The target is the 2,4-dihydroxyhept-2-ene-1,7-dioic acid aldolase of the Patescibacteria group, or possibly one domain of it.

Target sequence: MEGAQFDRWNDKKKVINFEGSYPHFLQGQIWWAQLGQNIATEVTGKGKDFLRPVVVVQRVYGNACLAVPLTTIQRRGDYYFSFNDLKGSAQYALLAQVRYLDGKRLKYQRSDIKKDDLGRLQDALCALIKK

Starting minibinder sequence: SVYKKMIRLLRKVLKMVKDGSKDVEAKKDIVHKVMDLIVDNEEAYDPEQGEMLLVLLGLIGKNDPKYRQIEIDIIEELLKRVEKADQ

Predicted starting complex, target first:
Amino acid sequence: MEGAQFDRWNDKKKVINFEGSYPHFLQGQIWWAQLGQNIATEVTGKGKDFLRPVVVVQRVYGNACLAVPLTTIQRRGDYYFSFNDLKGSAQYALLAQVRYLDGKRLKYQRSDIKKDDLGRLQDALCALIKK
Amino acid sequence: SVYKKMIRLLRKVLKMVKDGSKDVEAKKDIVHKVMDLIVDNEEAYDPEQGEMLLVLLGLIGKNDPKYRQIEIDIIEELLKRVEKADQ
Repeated sequence: MEGAQFDRWNDKKKVINFEGSYPHFLQGQIWWAQLGQNIATEVTGKGKDFLRPVVVVQRVYGNACLAVPLTTIQRRGDYYFSFNDLKGSAQYALLAQVRYLDGKRLKYQRSDIKKDDLGRLQDALCALIKK
Repeated sequence: SVYKKMIRLLRKVLKMVKDGSKDVEAKKDIVHKVMDLIVDNEEAYDPEQGEMLLVLLGLIGKNDPKYRQIEIDIIEELLKRVEKADQ
């Protein structure tokens, strides 16, 4: 079954690449992104579309971004950044799993991170890199 | 349990849709919270429920009373499946 999940993700990648479209997205937005089936400790997207929410930390090249995946499962330590969404619910950013995503992976816009939280998230990400 | 949290959220959004709530963002927020539970909890993983939630989210976003019954039907089917899984 696990091998079949990788094969389904490979088929989905072809669709995203050849048939996907570019949404209009901005820094600070939270999107459901097609992260796919990944390896071992790497965060995986779930469901038929292999989705997980991400924060767009920075736009790059016009149609791509640097993004940090989110979880609602409480996380502590230097690899994580905690913030509250606009409705006051706790979110945890997986700083160590920041990645480049093409805009075609951004499927559904969900929300925004508060401006001050984005700044603090960016600072935490830089601090992690400089350790 | 994660199923009980999903049931509570689904009942809340069901009531809002049945009551004709115009608060599109509140309804969408609840649906996103249910999606979070599915994504973050391995035991709750069900790709059909994920698809149903995405359809529901799109319909709620249209903010059109003609979809009210369809929204209700989807939420009730989701509840049925989650309640069965909770057993």

All structures and binding outcomes here are model predictions, and experiments might show something different.

## Candidate 1: D40L

The D40L variant was predicted to bind far worse than the starting design. The binder's Asp40, on helix 2, had formed a salt bridge with the target's Arg52, hydrogen-bonded to Thr71 and Thr72, and rested against Ile73. With leucine there, the binder could not be placed reliably. Leucine is similar in size but offers neither charge nor hydrogen bonds, which this polar site probably needed.

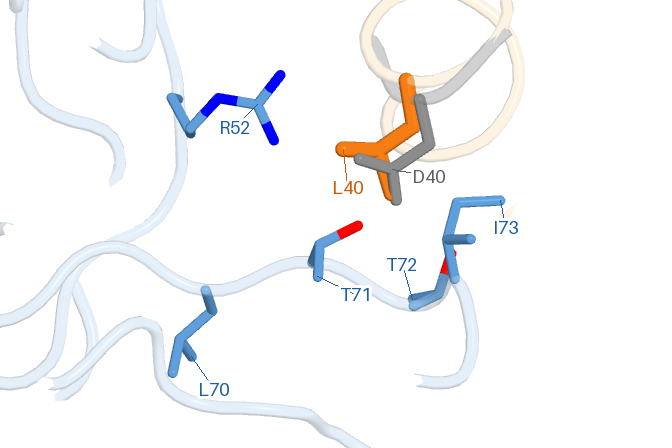
D40L overlaid on the earlier pose, with the old side chain gray, the new one orange, and target residues including Arg52, Thr71 and Thr72 blue. Throughout, dashed lines are the polar contacts of just the one model drawn; the discussion ignores those that don't recur across predictions.

## Candidate 2: K5I

With K5I, predicted engagement with the target faded sharply. The binder's Lys5, on helix 1, had made no lasting contact with the target, yet the variant had no dependable binding position. The contacts did not explain this loss.

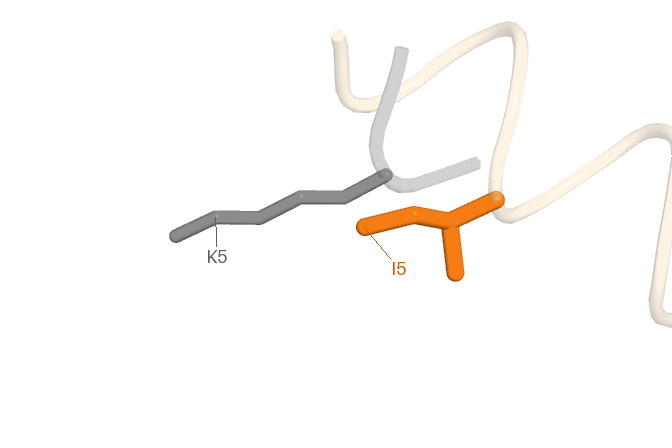
K5I, with no target residue near enough to draw.

## Candidate 3: D40S

Against the starting design, D40S lost heavily on predicted affinity. Serine can hydrogen-bond, but it is short and neutral, and no convincing complex emerged. Taken with the leucine result, this suggested that the target's Arg52 and neighboring threonines called for the carboxylate itself.

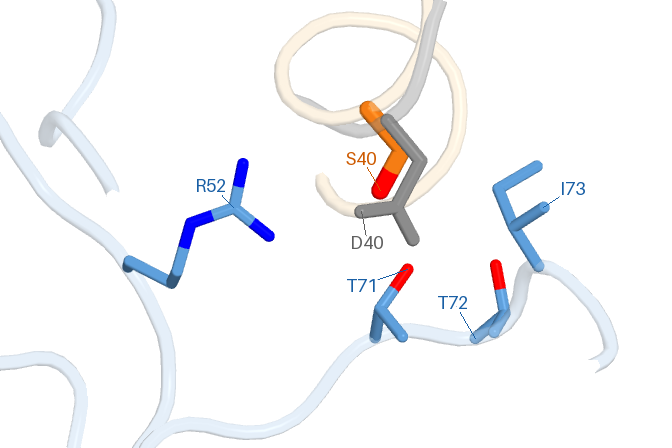
D40S overlaid on the earlier pose, beside the target's Arg52, Thr71, Thr72 and Ile73.

## Candidate 4: K33N

The computed verdict on K33N was much weaker binding. The binder's Lys33, on helix 2, had paired with the target's Asp85, despite lying near the similarly charged Arg110. With asparagine, the placement became uncertain. Losing the salt bridge may have hurt this design, and asparagine is also less comfortable in a helix.

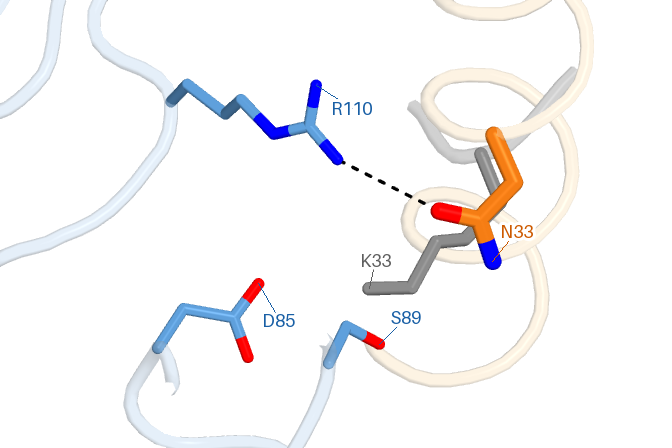
K33N with the target's Asp85, Ser89 and Arg110.

## Candidate 5: G58N

The binder carrying G58N showed a gain in predicted affinity and became the best design so far. Gly58, on helix 3, had made no regular target contact, whereas asparagine just grazed the target's Tyr108. The binder's His32 and Leu57 also settled against that tyrosine, while Leu54 lost touch with it. The benefit may have come from this rearrangement more than from the asparagine's own light contact.

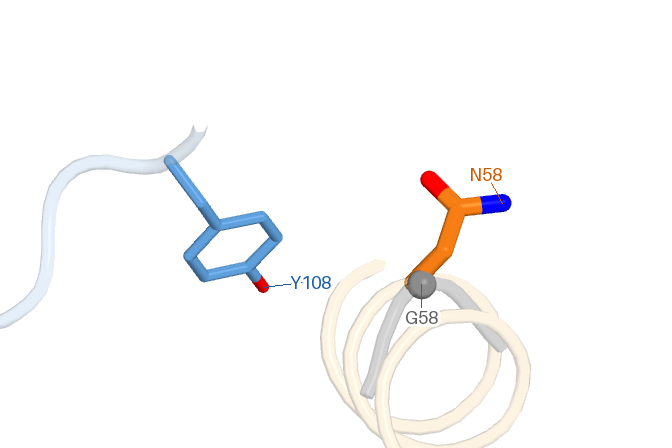
G58N beside the target's Tyr108.

## Candidate 6: I38A

The I38A variant was dropped, being predicted to bind far worse than the best design so far. The binder's Ile38, on helix 2, had no persistent contact with the target, but trimming it left the binding position unresolved. No direct interaction accounted for the result.

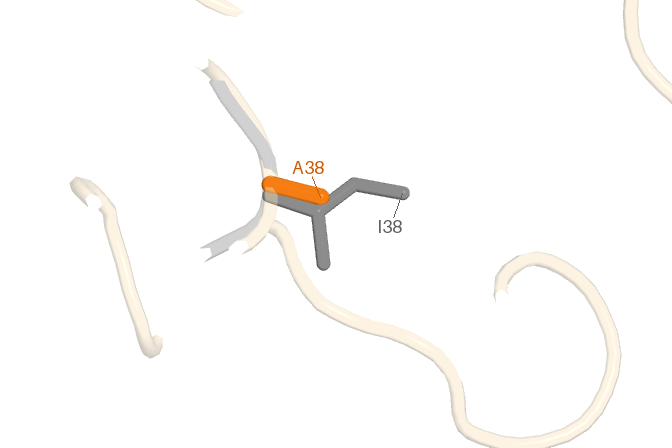
I38A overlaid on the earlier pose, with no target residue close enough to show.

## Candidate 7: G50L

The G50L variant was modelled as a far better binder and was carried forward along with G58N. Gly50, on helix 3, had offered the target nothing, while leucine lay against its Lys46. A lysine's long hydrocarbon stem makes a reasonable partner for leucine, and replacing glycine may also have steadied the helix.

Nearby, the binder's Tyr45 and Glu51 gained hydrogen bonds to the target backbone at Gly47 and Lys48, and the Lys33 bridge to the target's Asp85 was present again. In exchange, the binder's His32 left Tyr108, and hydrogen bonds from Val39 to Arg52 and from Tyr45 to Gln5 disappeared.

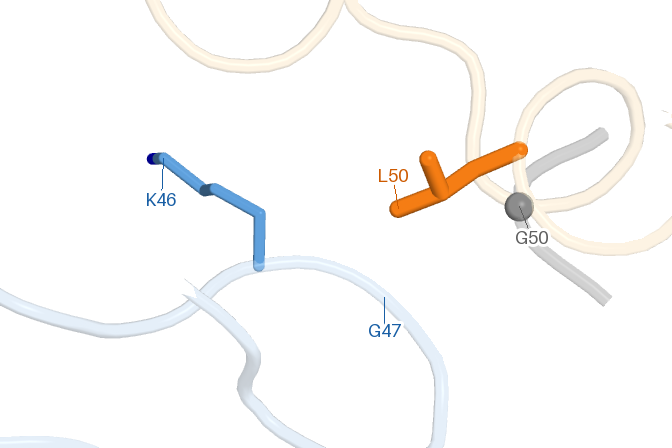
G50L beside the target's Lys46 and Gly47.

## Candidate 8: K4Q+R8P+I38A

With K4Q+R8P+I38A, predicted engagement held roughly steady, and the substitutions were not kept. Binder positions 4 and 8, on helix 1, stayed clear of the target, while Ala38 brushed its Lys46. The binder regained the contacts of His32 with Tyr108 and Val39 with Arg52, and the Asn41 backbone bonded to Lys46. However, Lys33 lost the target's Asp85 and Ser89, and Val39 left Lys46.

I38A had been very costly in candidate 6, so its effect seemed to depend on the surrounding sequence. Either G50L or the accompanying substitutions could have cushioned it.

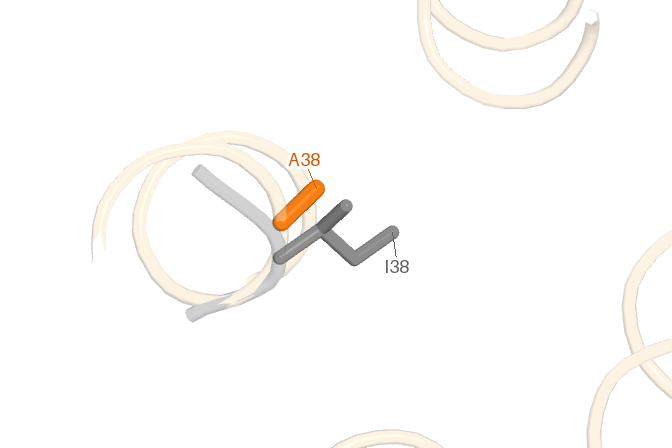
I38A in this candidate, with no target residue within drawing range.

## Candidate 9: E51S+N63D+D64G

Against the best design so far, E51S+N63D+D64G won on predicted affinity, and all three substitutions were kept. The binder's Glu51, on helix 3, had leaned on the target's Lys48 and hydrogen-bonded to its backbone, but also sat near the negative Asp49. Serine touched both only lightly and may have relieved that repulsion. Binder loop positions 63 and 64 did not engage the target before or after.

Elsewhere, the binder's Lys28 and His32 gained contacts with Tyr108, and the Ile38 backbone bonded to Lys46. Val39 left Lys46, and Lys33 lost Asp85 and Ser89, so its salt bridge appeared dispensable here. No single substitution could be credited with the gain.

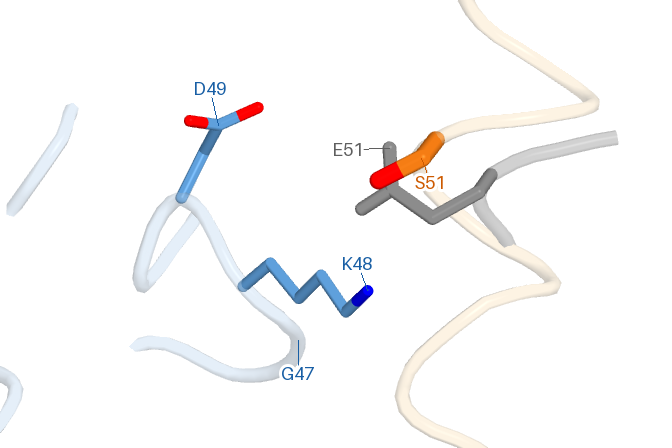
E51S with the target's Gly47, Lys48 and Asp49.

## Candidate 10: K4Q

For K4Q alone, the computed verdict was essentially unchanged binding, and it was not retained. Neither lysine nor glutamine at this helix 1 position engaged the target, consistent with the charge there mattering little.

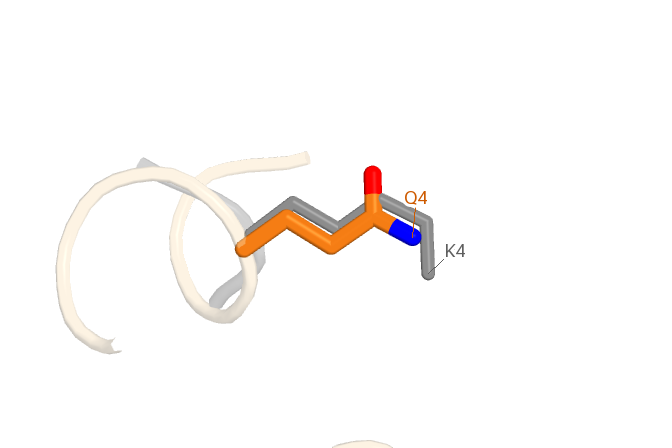
K4Q, with no target residue near enough to appear.

## Candidate 11: H32Q+D36N+P47L

The binder carrying H32Q+D36N+P47L showed a large loss of predicted affinity. On helix 2, His32 had hydrogen-bonded to the target's Trp32 and lain against Tyr108 and Arg110, while Asp36 had formed a salt bridge with Arg110 and touched Thr72. The binder's loop residue Pro47 had only skimmed Gly47 and Lys48 of the target. The variant could not be docked with any certainty. Removing the histidine ring or the aspartate charge was a plausible cause, but the three effects could not be separated.

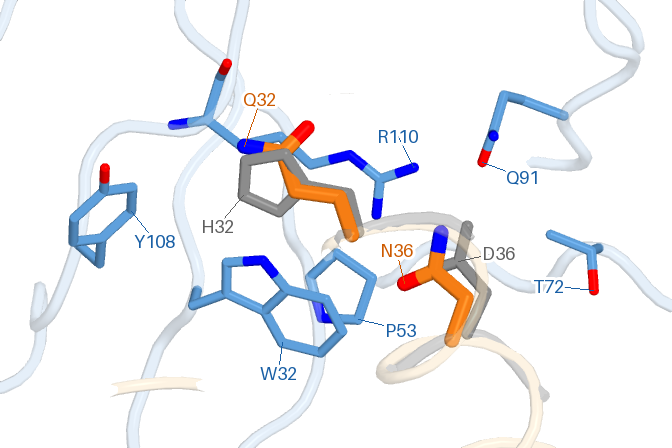
H32Q and D36N overlaid on the earlier pose, among target residues including Trp32, Thr72, Tyr108 and Arg110.

## Candidate 12: K12E

K12E brought no real gain or loss in predicted binding and was set aside. Position 12, on the binder's helix 1, remained out of contact with the target, which probably explained why even a charge reversal was tolerated.

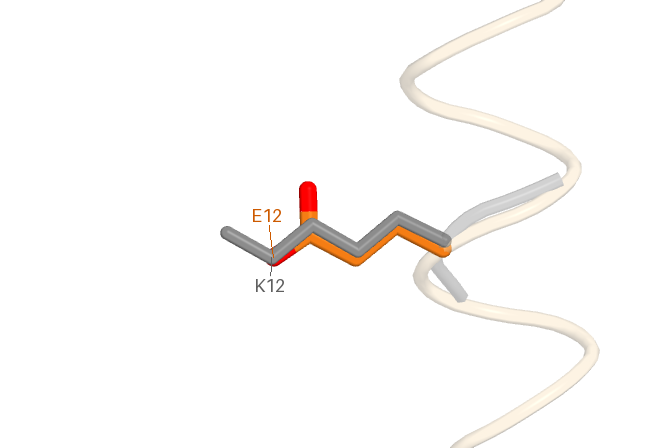
K12E, with no target residue close enough to draw.

## Candidate 13: K33Q+M35I+E42Y

The K33Q+M35I+E42Y variant was predicted to be a far worse binder than the best design so far, and it found no reliable position on the target. The binder's Lys33 and loop residue Glu42 had made only glancing contacts with the target's Ser89 and Lys46, respectively. Met35, on helix 2, had rested against Trp32. Replacing that flexible side chain with branched isoleucine may have spoiled the fit, although the other substitutions could also have contributed.

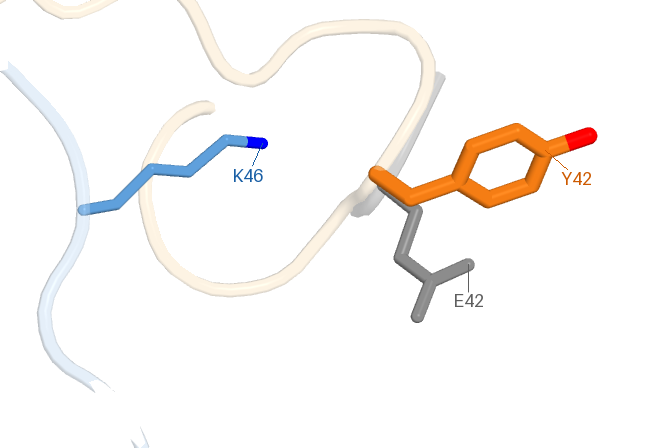
E42Y overlaid on the earlier pose, beside the target's Lys46.

## Candidate 14: D36G

With D36G, modelled engagement fell steeply, and the complex became poorly defined. Glycine removed the side chain that had paired with the target's Arg110 and touched Thr72, and it may have loosened helix 2. The asparagine in candidate 11 had also lacked the charge, so both results fitted a need for that salt bridge.

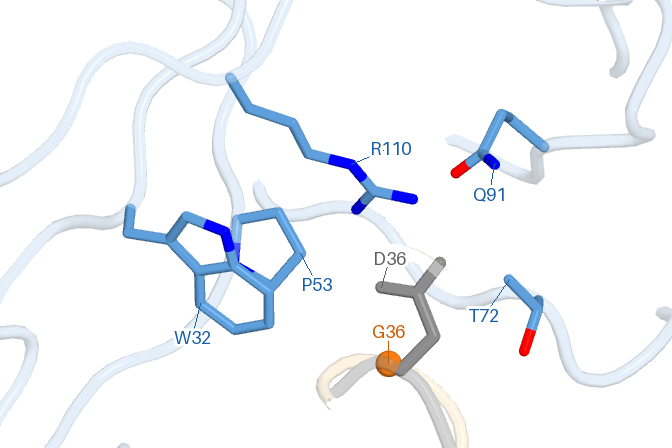
D36G among the target's Trp32, Pro53, Thr72, Gln91 and Arg110.

## Candidate 15: M35L

Against the best design so far, M35L lost by a wide margin on predicted affinity. The binder's Met35 had nestled against the target's Trp32, and with leucine no trustworthy arrangement was found. Hydrophobicity alone was apparently insufficient. Methionine's unbranched, sulfur-containing chain may suit the indole ring better than either leucine or isoleucine.

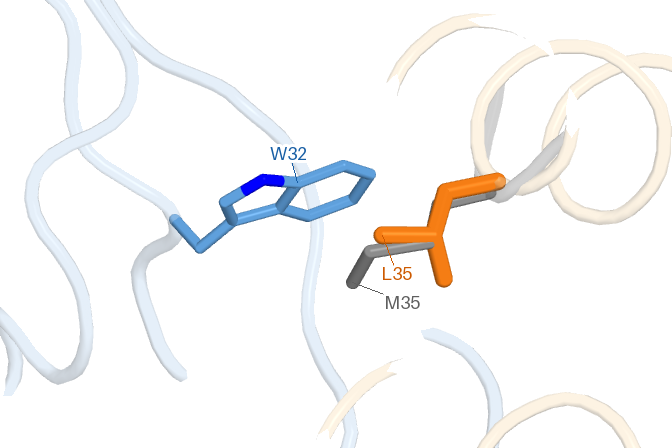
M35L beside the target's Trp32.

## Candidate 16: D29L

The computed verdict on D29L was much poorer binding. The binder's Asp29, on helix 2, had lain against the target's Lys87, and leucine preserved that contact. A negative charge near the lysine may have helped, but no salt bridge had been seen, and the contacts left the loss unexplained.

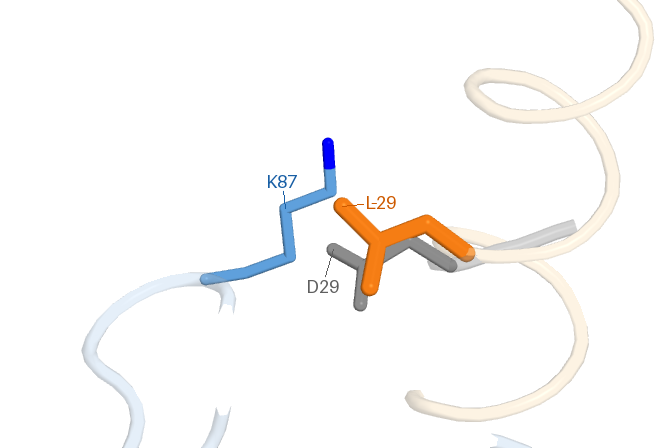
D29L beside the target's Lys87.

## The resulting design and the target's preferences

The best design overall was candidate 9, carrying G50L+E51S+G58N+N63D+D64G. It was predicted to bind far better than the starting design, with a confidently modelled interface.

Final sequence: SVYKKMIRLLRKVLKMVKDGSKDVEAKKDIVHKVMDLIVDNEEAYDPEQLSMLLVLLNLIGKDGPKYRQIEIDIIEELLKRVEKADQ

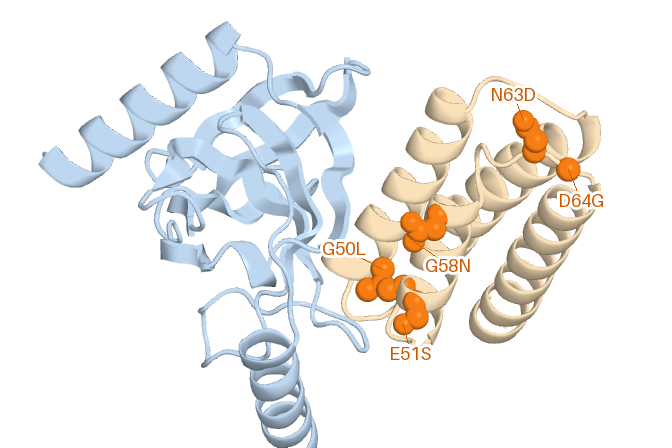
The final complex, with the target pale blue, the binder pale orange, and side chains that differ from the start as orange spheres.

The predictions favored preserving the binder's helix 2 as the center of the interface: aspartate at 40 for the target's Arg52, Thr71 and Thr72, aspartate at 36 for Arg110, and methionine at 35 for Trp32. They also favored keeping Asp29 beside Lys87. His32 lay among Trp32, Tyr108 and Arg110, although it was never tested alone.

The predicted gains centered on helix 3, where glycines gave way to leucine at 50, against the target's Lys46, and asparagine at 58, near Tyr108. The binder's Leu54 and Leu57 supplied further hydrophobic contact with that tyrosine, and Glu48 paired with the target's Lys48. A small neutral residue at 51, near the target's Asp49, was favored only as part of a combination.

The predictions argued against removing the charge at binder positions 29, 36 or 40, or putting a branched side chain at 35. Positions 4 and 12 tolerated the substitutions tried, but the losses with K5I and with I38A alone suggested that a residue without target contacts is not always safe to change.